Interviewer: A loop tryptophan stands out at this site on the target, a DUF192 domain-containing protein from Anaerolineae. The binder is a nanobody, numbered sequentially along its chain rather than by an antibody scheme.

Target sequence: MNPMSIVEIKNLSRPLHQPLQVAYCKDFGCKLRGLTFRRALAMDEGLLMDNLRESKLDSAIHMMGVFFDLGIIWLGEDLKVIDRQFARRWLSILSPSRPARYILEVHPDRLGEFEIGHEISY

Starting nanobody: QVQLQESGGGLVQPGGSLRLSCAASGSTFSILMSGWYRQVPGKERELVATILRDDESGFADSARGRFTISRGNAKNTVYLQMNNLKPEDTAVYYCWSLSKTDRLTVTWGQGTQVTVSS

Predicted complex (target, then binder):
Amino acid sequence: MNPMSIVEIKNLSRPLHQPLQVAYCKDFGCKLRGLTFRRALAMDEGLLMDNLRESKLDSAIHMMGVFFDLGIIWLGEDLKVIDRQFARRWLSILSPSRPARYILEVHPDRLGEFEIGHEISY
Amino acid sequence: QVQLQESGGGLVQPGGSLRLSCAASGSTFSILMSGWYRQVPGKERELVATILRDDESGFADSARGRFTISRGNAKNTVYLQMNNLKPEDTAVYYCWSLSKTDRLTVTWGQGTQVTVSS
């Protein structure tokens, strides 16, 4: 089994307070699993899901089976922040305000480092 | 739509075992993952176990090593095998499933009581 690639997230509009290195995920299985079996998420790690196209349905997230709260940041095809939300563990289902291509899942204390319209690179 | 029916709850002594079943019916092909939550009166529901469509599974720390989750051969029934039960496992156990159609939907069963006492 090949490991998922790790990518470094940068905010080109506002430097991050600390590094953010996330697993890059584009296949159906890893997107469905998300962080479901993880026990914790550190401040410098996360998950970047890529739907390979903009979609509202495919950009919905669920917290079923996720043991900790998350910060959720949705990005467009242009890698600009579309929406950001706090996701309460276990029971939440959330959707972006409009179709997104990427979903960035981070420690909830990292949400404040992202604002709608910020330009992201990885 | 998906409907869920739990069974297998009951009274058991500490150290005992129970096997819970969750039978799914309806549009079962749309189910992506299933699992079990439990609720002690006055507390929020808490995760116990999750099983994905490909049978990968995971557990809360309170259940790890004591519980297993599996599917029947036809994939429409999910089982929670609970071993070495403790009084703190006393709760109503809810089966759930996550389905994807034109939206993500969670369906809950009605719950089955598990009581662990001497």
């Amino acid at each position: 089994m090949n490991p998922m690639s790790i990518v470094e997230i940068k905010n080109l509009s506002r430097p991050l307070h600390q590094p953010l290195q996330v697993a890059y995920c584009k296949d159906f299985g890893c997107k469905l699993r998300g962080l479901t079996f993880r026990r914790a998420l550190a401040m410098d790690e996360g998950l970047l899901m890529d739907n390979l196209r903009e979609s509202k349905l495919d950009s919905a997230i669920h917290m079923m089976g996720v043991f900790f709260d998350l910060g959720i940041i949705w990005l467009g095809e242009d890698l600009k922040v579309i929406d950001r939300q706090f996701a309460r563990r276990w029971l939440s289902i959330l959707s972006p305000s409009r179709p997104a291509r990427y979903i960035l899942e981070v420690h909830p204390d990292r949400l404040g480092e992202f604002e709608i319209g910020h330009e992201i690179s990885y | 739509q998906v409907q869920l029916q739990e069974s297998g709850g009951g009274l058991v002594q500490p150290g005992g075992s129970l096997r819970l079943s969750c039978a799914a019916s309806g549009s079962t092909f749309s189910i992506l993952m299933s699992g079990w939550y439990r609720q002690v009166p006055g507390k929020e529901r808490e995760l116990v176990a999750t099983i994905l469509r490909d049978d990968e599974s995971g557990f809360a720390d309170s259940a790890r090593g004591r519980f297993t989750i599996s599917r029947g051969n036809a994939k429409n029934t999910v089982y929670l095998q609970m071993n070495n039960l403790k009084p703190e496992d006393t709760a109503v156990y809810y089966c759930w499933s996550l389905s994807k159609t034109d939206r993500l939907t969670v369906t809950w069963g009605q719950g089955t009581q598990v009581t662990v006492s001497s």

How do they meet?

Designer: That tryptophan, the target's W90, lies against the nanobody's framework residues Y37, E44, E46 and L47. CDR1 reaches the target's L32 and H62, CDR2 meets its R33 and F37, and CDR3 covers a stretch including A60, H62, M64 and I93. All structures and outcomes here are computational estimates, and none has been measured.

Interviewer: Each mutant is made from, and compared with, the best design so far. What does T50S in CDR2 do?

Designer: It is predicted to be tolerated, with no real gain. Serine touches the target's F37 as threonine does, so the lost methyl group seems to matter little. T50 stays.

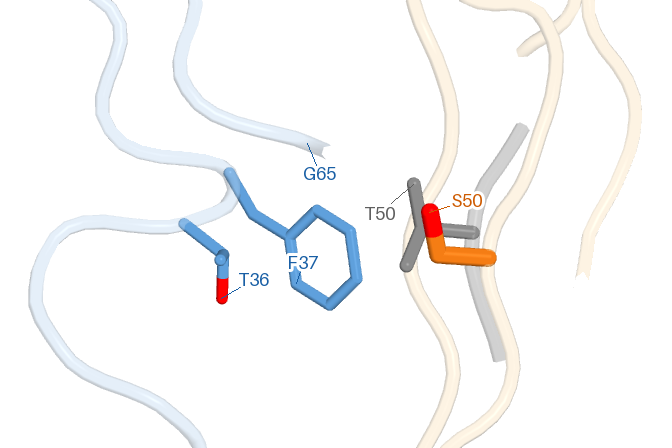
T50S beside the target's T36, F37 and G65, with the old side chain gray, the new one orange and target residues blue. Each close-up shows one of several predicted models, with close polar atoms joined by dashes; only those that persist from model to model count as bonds in the text.

Interviewer: And G58P, also in CDR2?

Designer: That mutant is a poorer predicted binder. Glycine only grazes the target's F37, and with proline the complex cannot be modelled reliably. Proline's ring may restrict a backbone that needs glycine's freedom.

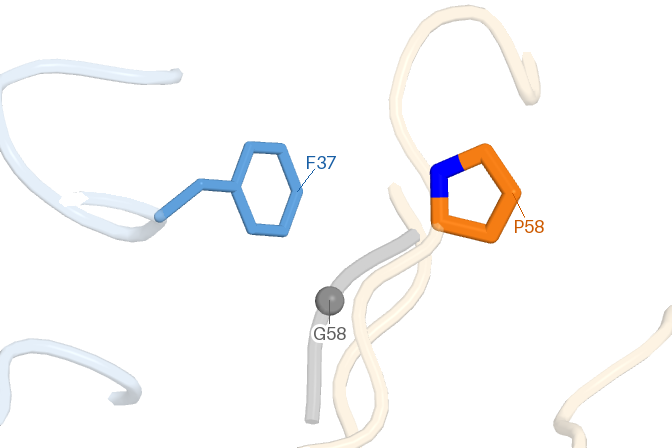
G58P near the target's F37, with the mutant overlaid on the earlier design's pose.

Interviewer: What about L32R in CDR1?

Designer: It is predicted to be damaging. The binder's leucine rests against the target's own L32, on a helix, while the arginine mutant has no dependable placement. A charged group probably suits that oily surface poorly.

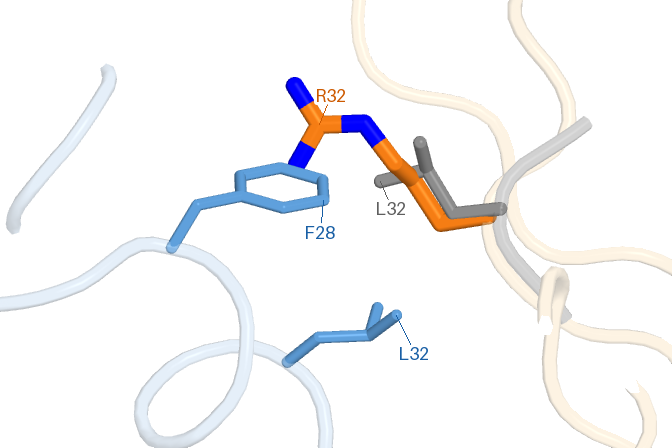
L32R with the target's F28 and L32.

Interviewer: How does L104R in CDR3 fare?

Designer: It makes a far poorer predicted binder. Leucine sits against the target's A60 and I93, and with arginine no convincing complex emerges. I infer that these nonpolar side chains offer little compensation for burying a charge.

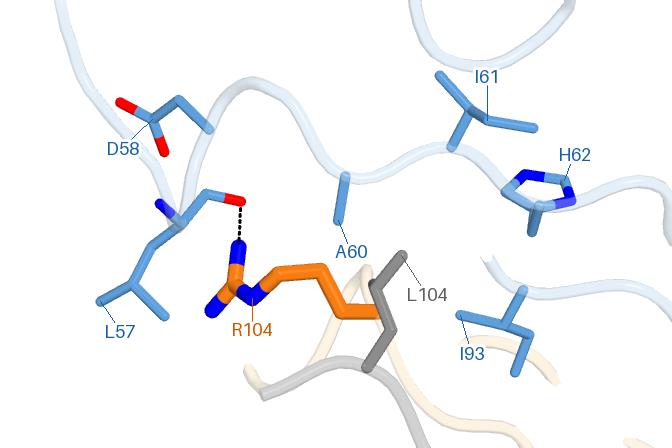
L104R among the target's L57, D58, A60, I61, H62 and I93.

Interviewer: Suppose L52Y and E56D in CDR2 come together with T101V in CDR3.

Designer: Predicted binding is essentially unchanged. L52 contacts the target's R33 and F37; tyrosine keeps R33, gives up F37, reaches L32 and hydrogen-bonds to T36. Aspartate preserves the salt bridge from position 56 to R33 but also leaves F37, and position 101 just brushes the target's L57 either way. Gains and losses may cancel, and none of the replacements is kept.

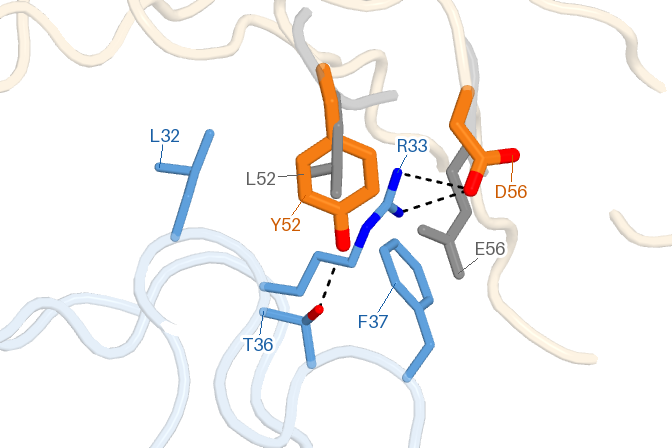
L52Y and E56D facing the target's L32, R33, T36 and F37.

Interviewer: What of L32I in CDR1, with E56R and S57T in CDR2?

Designer: The combination is predicted to be very damaging, and its binding geometry is uncertain. Originally the binder's L32 meets the target's L32, E56 pairs with R33, and S57 skims F37. Putting a positive charge opposite R33 is a plausible cause, but the replacements cannot be judged separately.

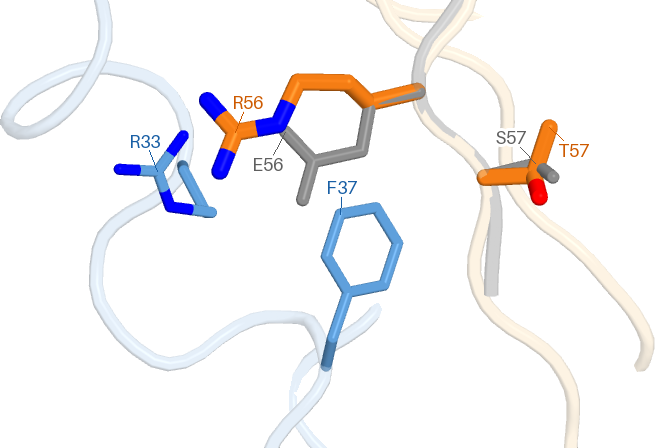
E56R and S57T near the target's R33 and F37, with the mutant overlaid on the earlier design's pose.

Interviewer: And M33F in CDR1, T50S in CDR2 and L98K in CDR3?

Designer: This is a much poorer predicted binder, without a trustworthy modelled complex. Beforehand, M33 and L98 both lean on the target's H62, and T50 on F37. Since T50S alone is tolerated, suspicion falls on the rigid ring or the new charge beside H62, though neither is isolated.

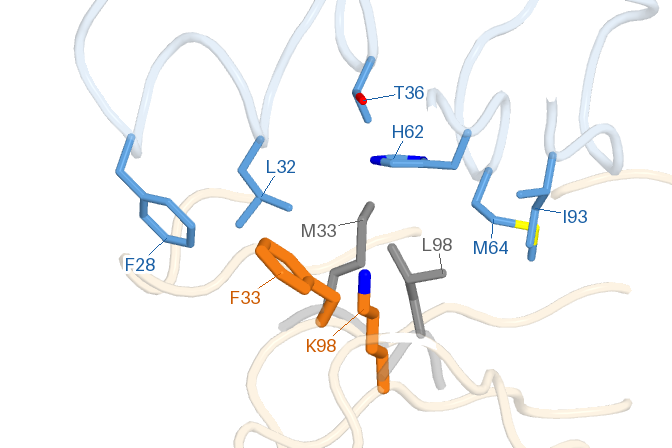
M33F and L98K with the target's F28, L32, T36, H62, M64 and I93, the mutant overlaid on the earlier design's pose.

Interviewer: What happens with R53Y in CDR2?

Designer: It is predicted to be advantageous. Arginine has no consistent partner, whereas tyrosine lies against the target's F28 and L32. In CDR1, the binder's L32 also gains F28, and M33 gains the target's L32. The ring seems to complete a hydrophobic cluster over this helix, and the mutant becomes the best design so far.

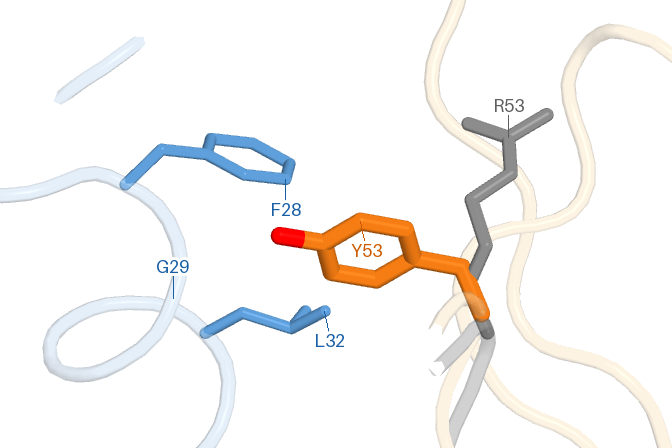
R53Y beside the target's F28, G29 and L32.

Interviewer: With Y53 in place, how about E56Q in CDR2?

Designer: The prediction hardly moves. Glutamate forms a salt bridge with the target's R33 and touches F37; glutamine makes only a hydrogen bond to R33. A neutral polar partner apparently suffices, but with nothing gained, E56 remains.

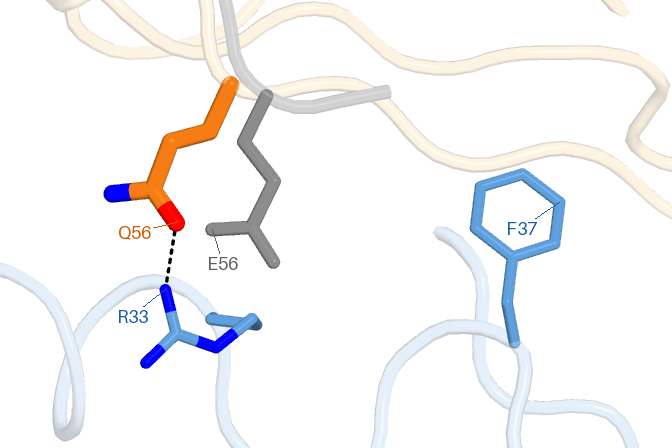
E56Q with the target's R33 and F37.

Interviewer: Consider L52A in CDR2 with L104Y and V106P in CDR3.

Designer: Together they are predicted to be severely damaging. Alanine retains the target's F37 but loses R33. Tyrosine keeps A60 and reaches L57, hydrogen-bonding to its backbone, while proline still meets M64, but both abandon I93. The binder's Y53 also loses F28. The lost nonpolar contacts may outweigh the new bond, though no single replacement can be blamed.

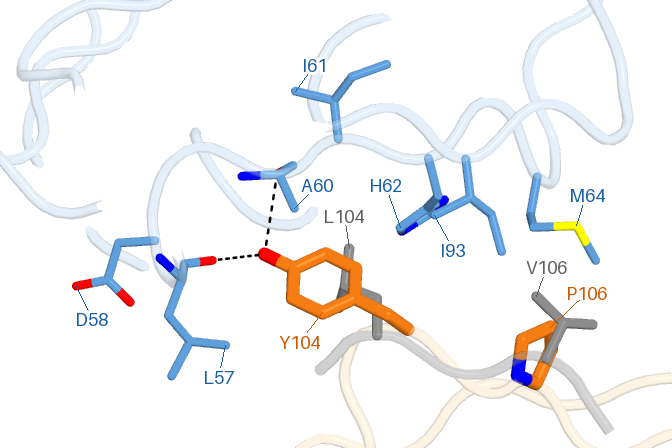
L104Y and V106P among the target's L57, D58, A60, I61, H62, M64 and I93.

Interviewer: What does L98N in CDR3 give?

Designer: A poorer predicted binder. Leucine's close fit against the target's H62 becomes a hydrogen bond from asparagine. Other polar contacts appear, but the binder's M33 loses H62, T50 loses F37, and E44 loses its salt bridge to R89. This suggests the histidine is better served by a nonpolar neighbor here.

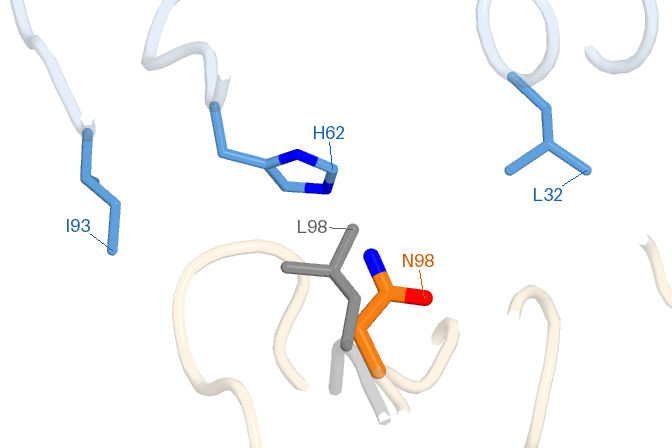
L98N near the target's L32, H62 and I93.

Interviewer: And L104H, in the same loop?

Designer: That is predicted to be highly damaging. Histidine gives up leucine's contacts with the target's A60 and I93 and only grazes L57, which the binder's K100 no longer lies against. As with arginine, a more polar side chain seems a poor substitute in this hydrophobic spot.

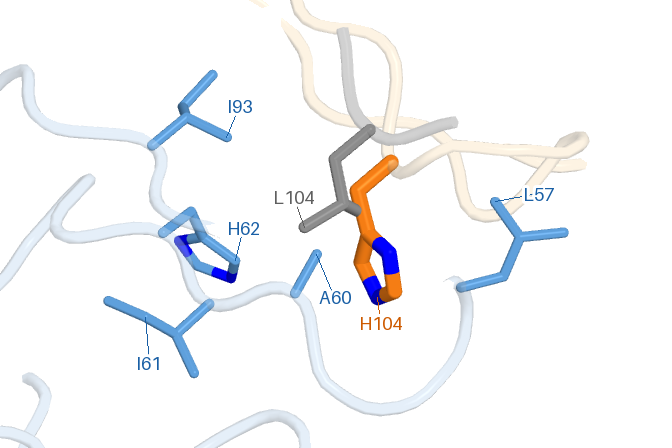
L104H with the target's L57, A60, I61, H62 and I93.

Interviewer: How does S57A in CDR2 compare?

Designer: It is about an equal predicted binder. Serine and alanine both make only glancing contact with the target's F37, so the hydroxyl appears to contribute little. The design keeps S57.

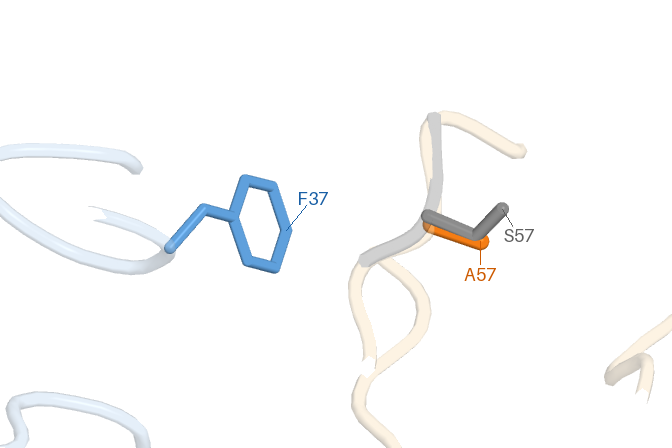
S57A near the target's F37.

Interviewer: What about L52F in CDR2?

Designer: This mutant is a better predicted binder. Phenylalanine keeps leucine's contacts with the target's R33 and F37 and extends to L32. The binder's L47 also gains F37, and D54 forms a salt bridge with R33. The broad ring probably fills this space more fully, and unlike tyrosine in the earlier combination, it holds on to F37. F52 joins Y53 in the best design so far.

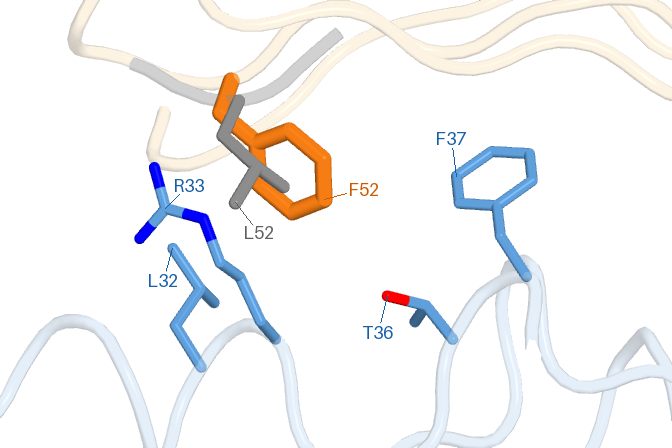
L52F facing the target's L32, R33, T36 and F37.

Interviewer: And L32T in CDR1?

Designer: It is predicted to be damaging. Threonine touches the target's F28 and L32 just as leucine does, so the contacts alone do not explain it. A shorter, more polar side chain may cover them less well.

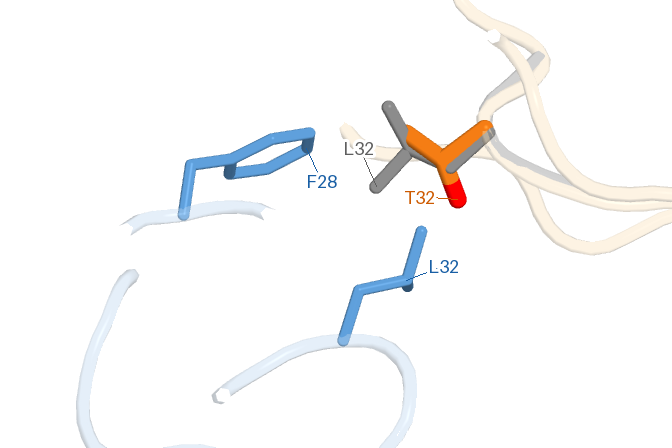
L32T against the target's F28 and L32.

Interviewer: What comes of D102E in CDR3?

Designer: Predicted binding stays level, and the replacement is not adopted. Both acids sit at the fringe of the target's L57, so the extra length appears to find nothing useful.

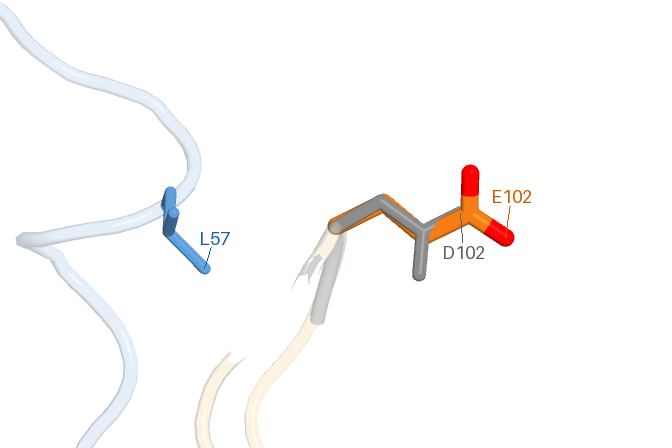
D102E near the target's L57.

Interviewer: Now take T50I in CDR2, with D102E and T105S in CDR3.

Designer: That is a far better predicted binder, and all three are carried forward. Isoleucine meets the target's F37 as threonine does, but with a wholly nonpolar side chain. Position 102 still skims L57, and serine loses threonine's faint contact with I93. Elsewhere, the binder's M33 gains M64, and E44 hydrogen-bonds to W90 while losing its salt bridge to R88. D102E is neutral alone, and a better hydrophobic fit at 50 is plausible, but T50I is not separated from T105S.

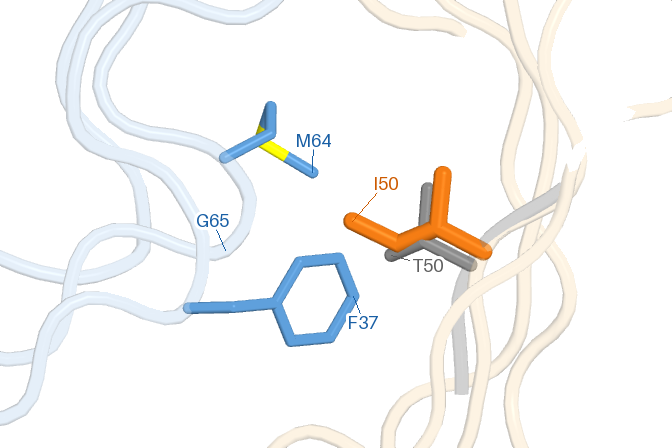
T50I with the target's F37, M64 and G65.

Interviewer: On that background, what does F52L in CDR2 do?

Designer: It is predicted to be strongly damaging, so F52 stays. Phenylalanine spans the target's L32, R33 and F37, while leucine reaches only R33. The binder's M33 loses M64, and E44 loses its hydrogen bond to W90. The ring seems to help seat the wider interface.

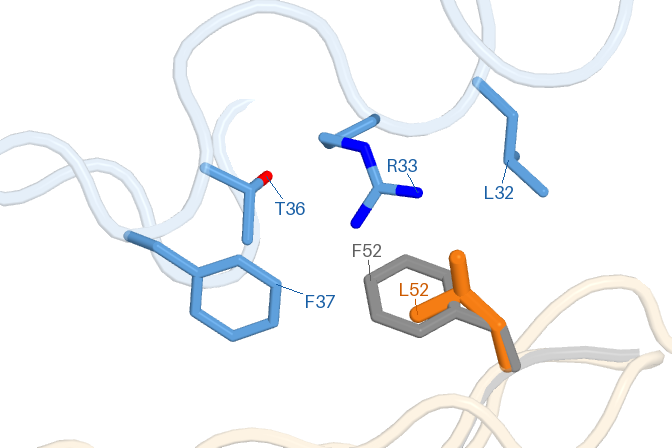
F52L beside the target's L32, R33, T36 and F37.

Interviewer: Which design is best overall?

Designer: The one carrying T50I, L52F, R53Y, D102E and T105S. It is a far better predicted binder than the start, with a confidently modelled interface.

Final nanobody: QVQLQESGGGLVQPGGSLRLSCAASGSTFSILMSGWYRQVPGKERELVAIIFYDDESGFADSARGRFTISRGNAKNTVYLQMNNLKPEDTAVYYCWSLSKTERLSVTWGQGTQVTVSS

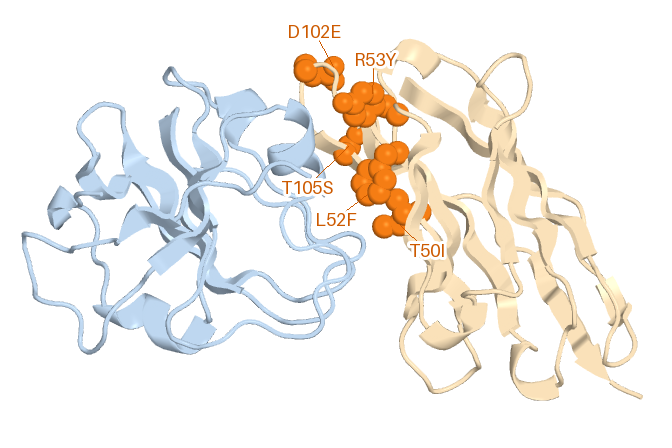
The whole final complex, with the target pale blue, the binder pale orange and the side chains that differ from the start as orange spheres.

Interviewer: What does this target want from a binder?

Designer: The predictions favor hydrophobic cover for its F28, L32 and F37: phenylalanine at binder position 52, tyrosine at 53, leucine at 32 and probably isoleucine at 50. In CDR3 they favor leucine at 98 against the target's H62, and leucine at 104 against A60, I61 and I93.

The binder's Y37, L47, W96 and W108 cover the target's patch around M64, W90 and L91, and salt bridges join binder E44, D54 and K100 to target R89, R33 and D58, respectively. These binder positions are never varied, so their requirements remain open. Positions 56, 57 and 102 accept mild changes.

The predictions argue against charged or polar replacements for the leucines at 32, 98 and 104, proline at 58, and a smaller side chain at 52. Here a new hydrogen bond is not predicted to make up for lost hydrophobic contact.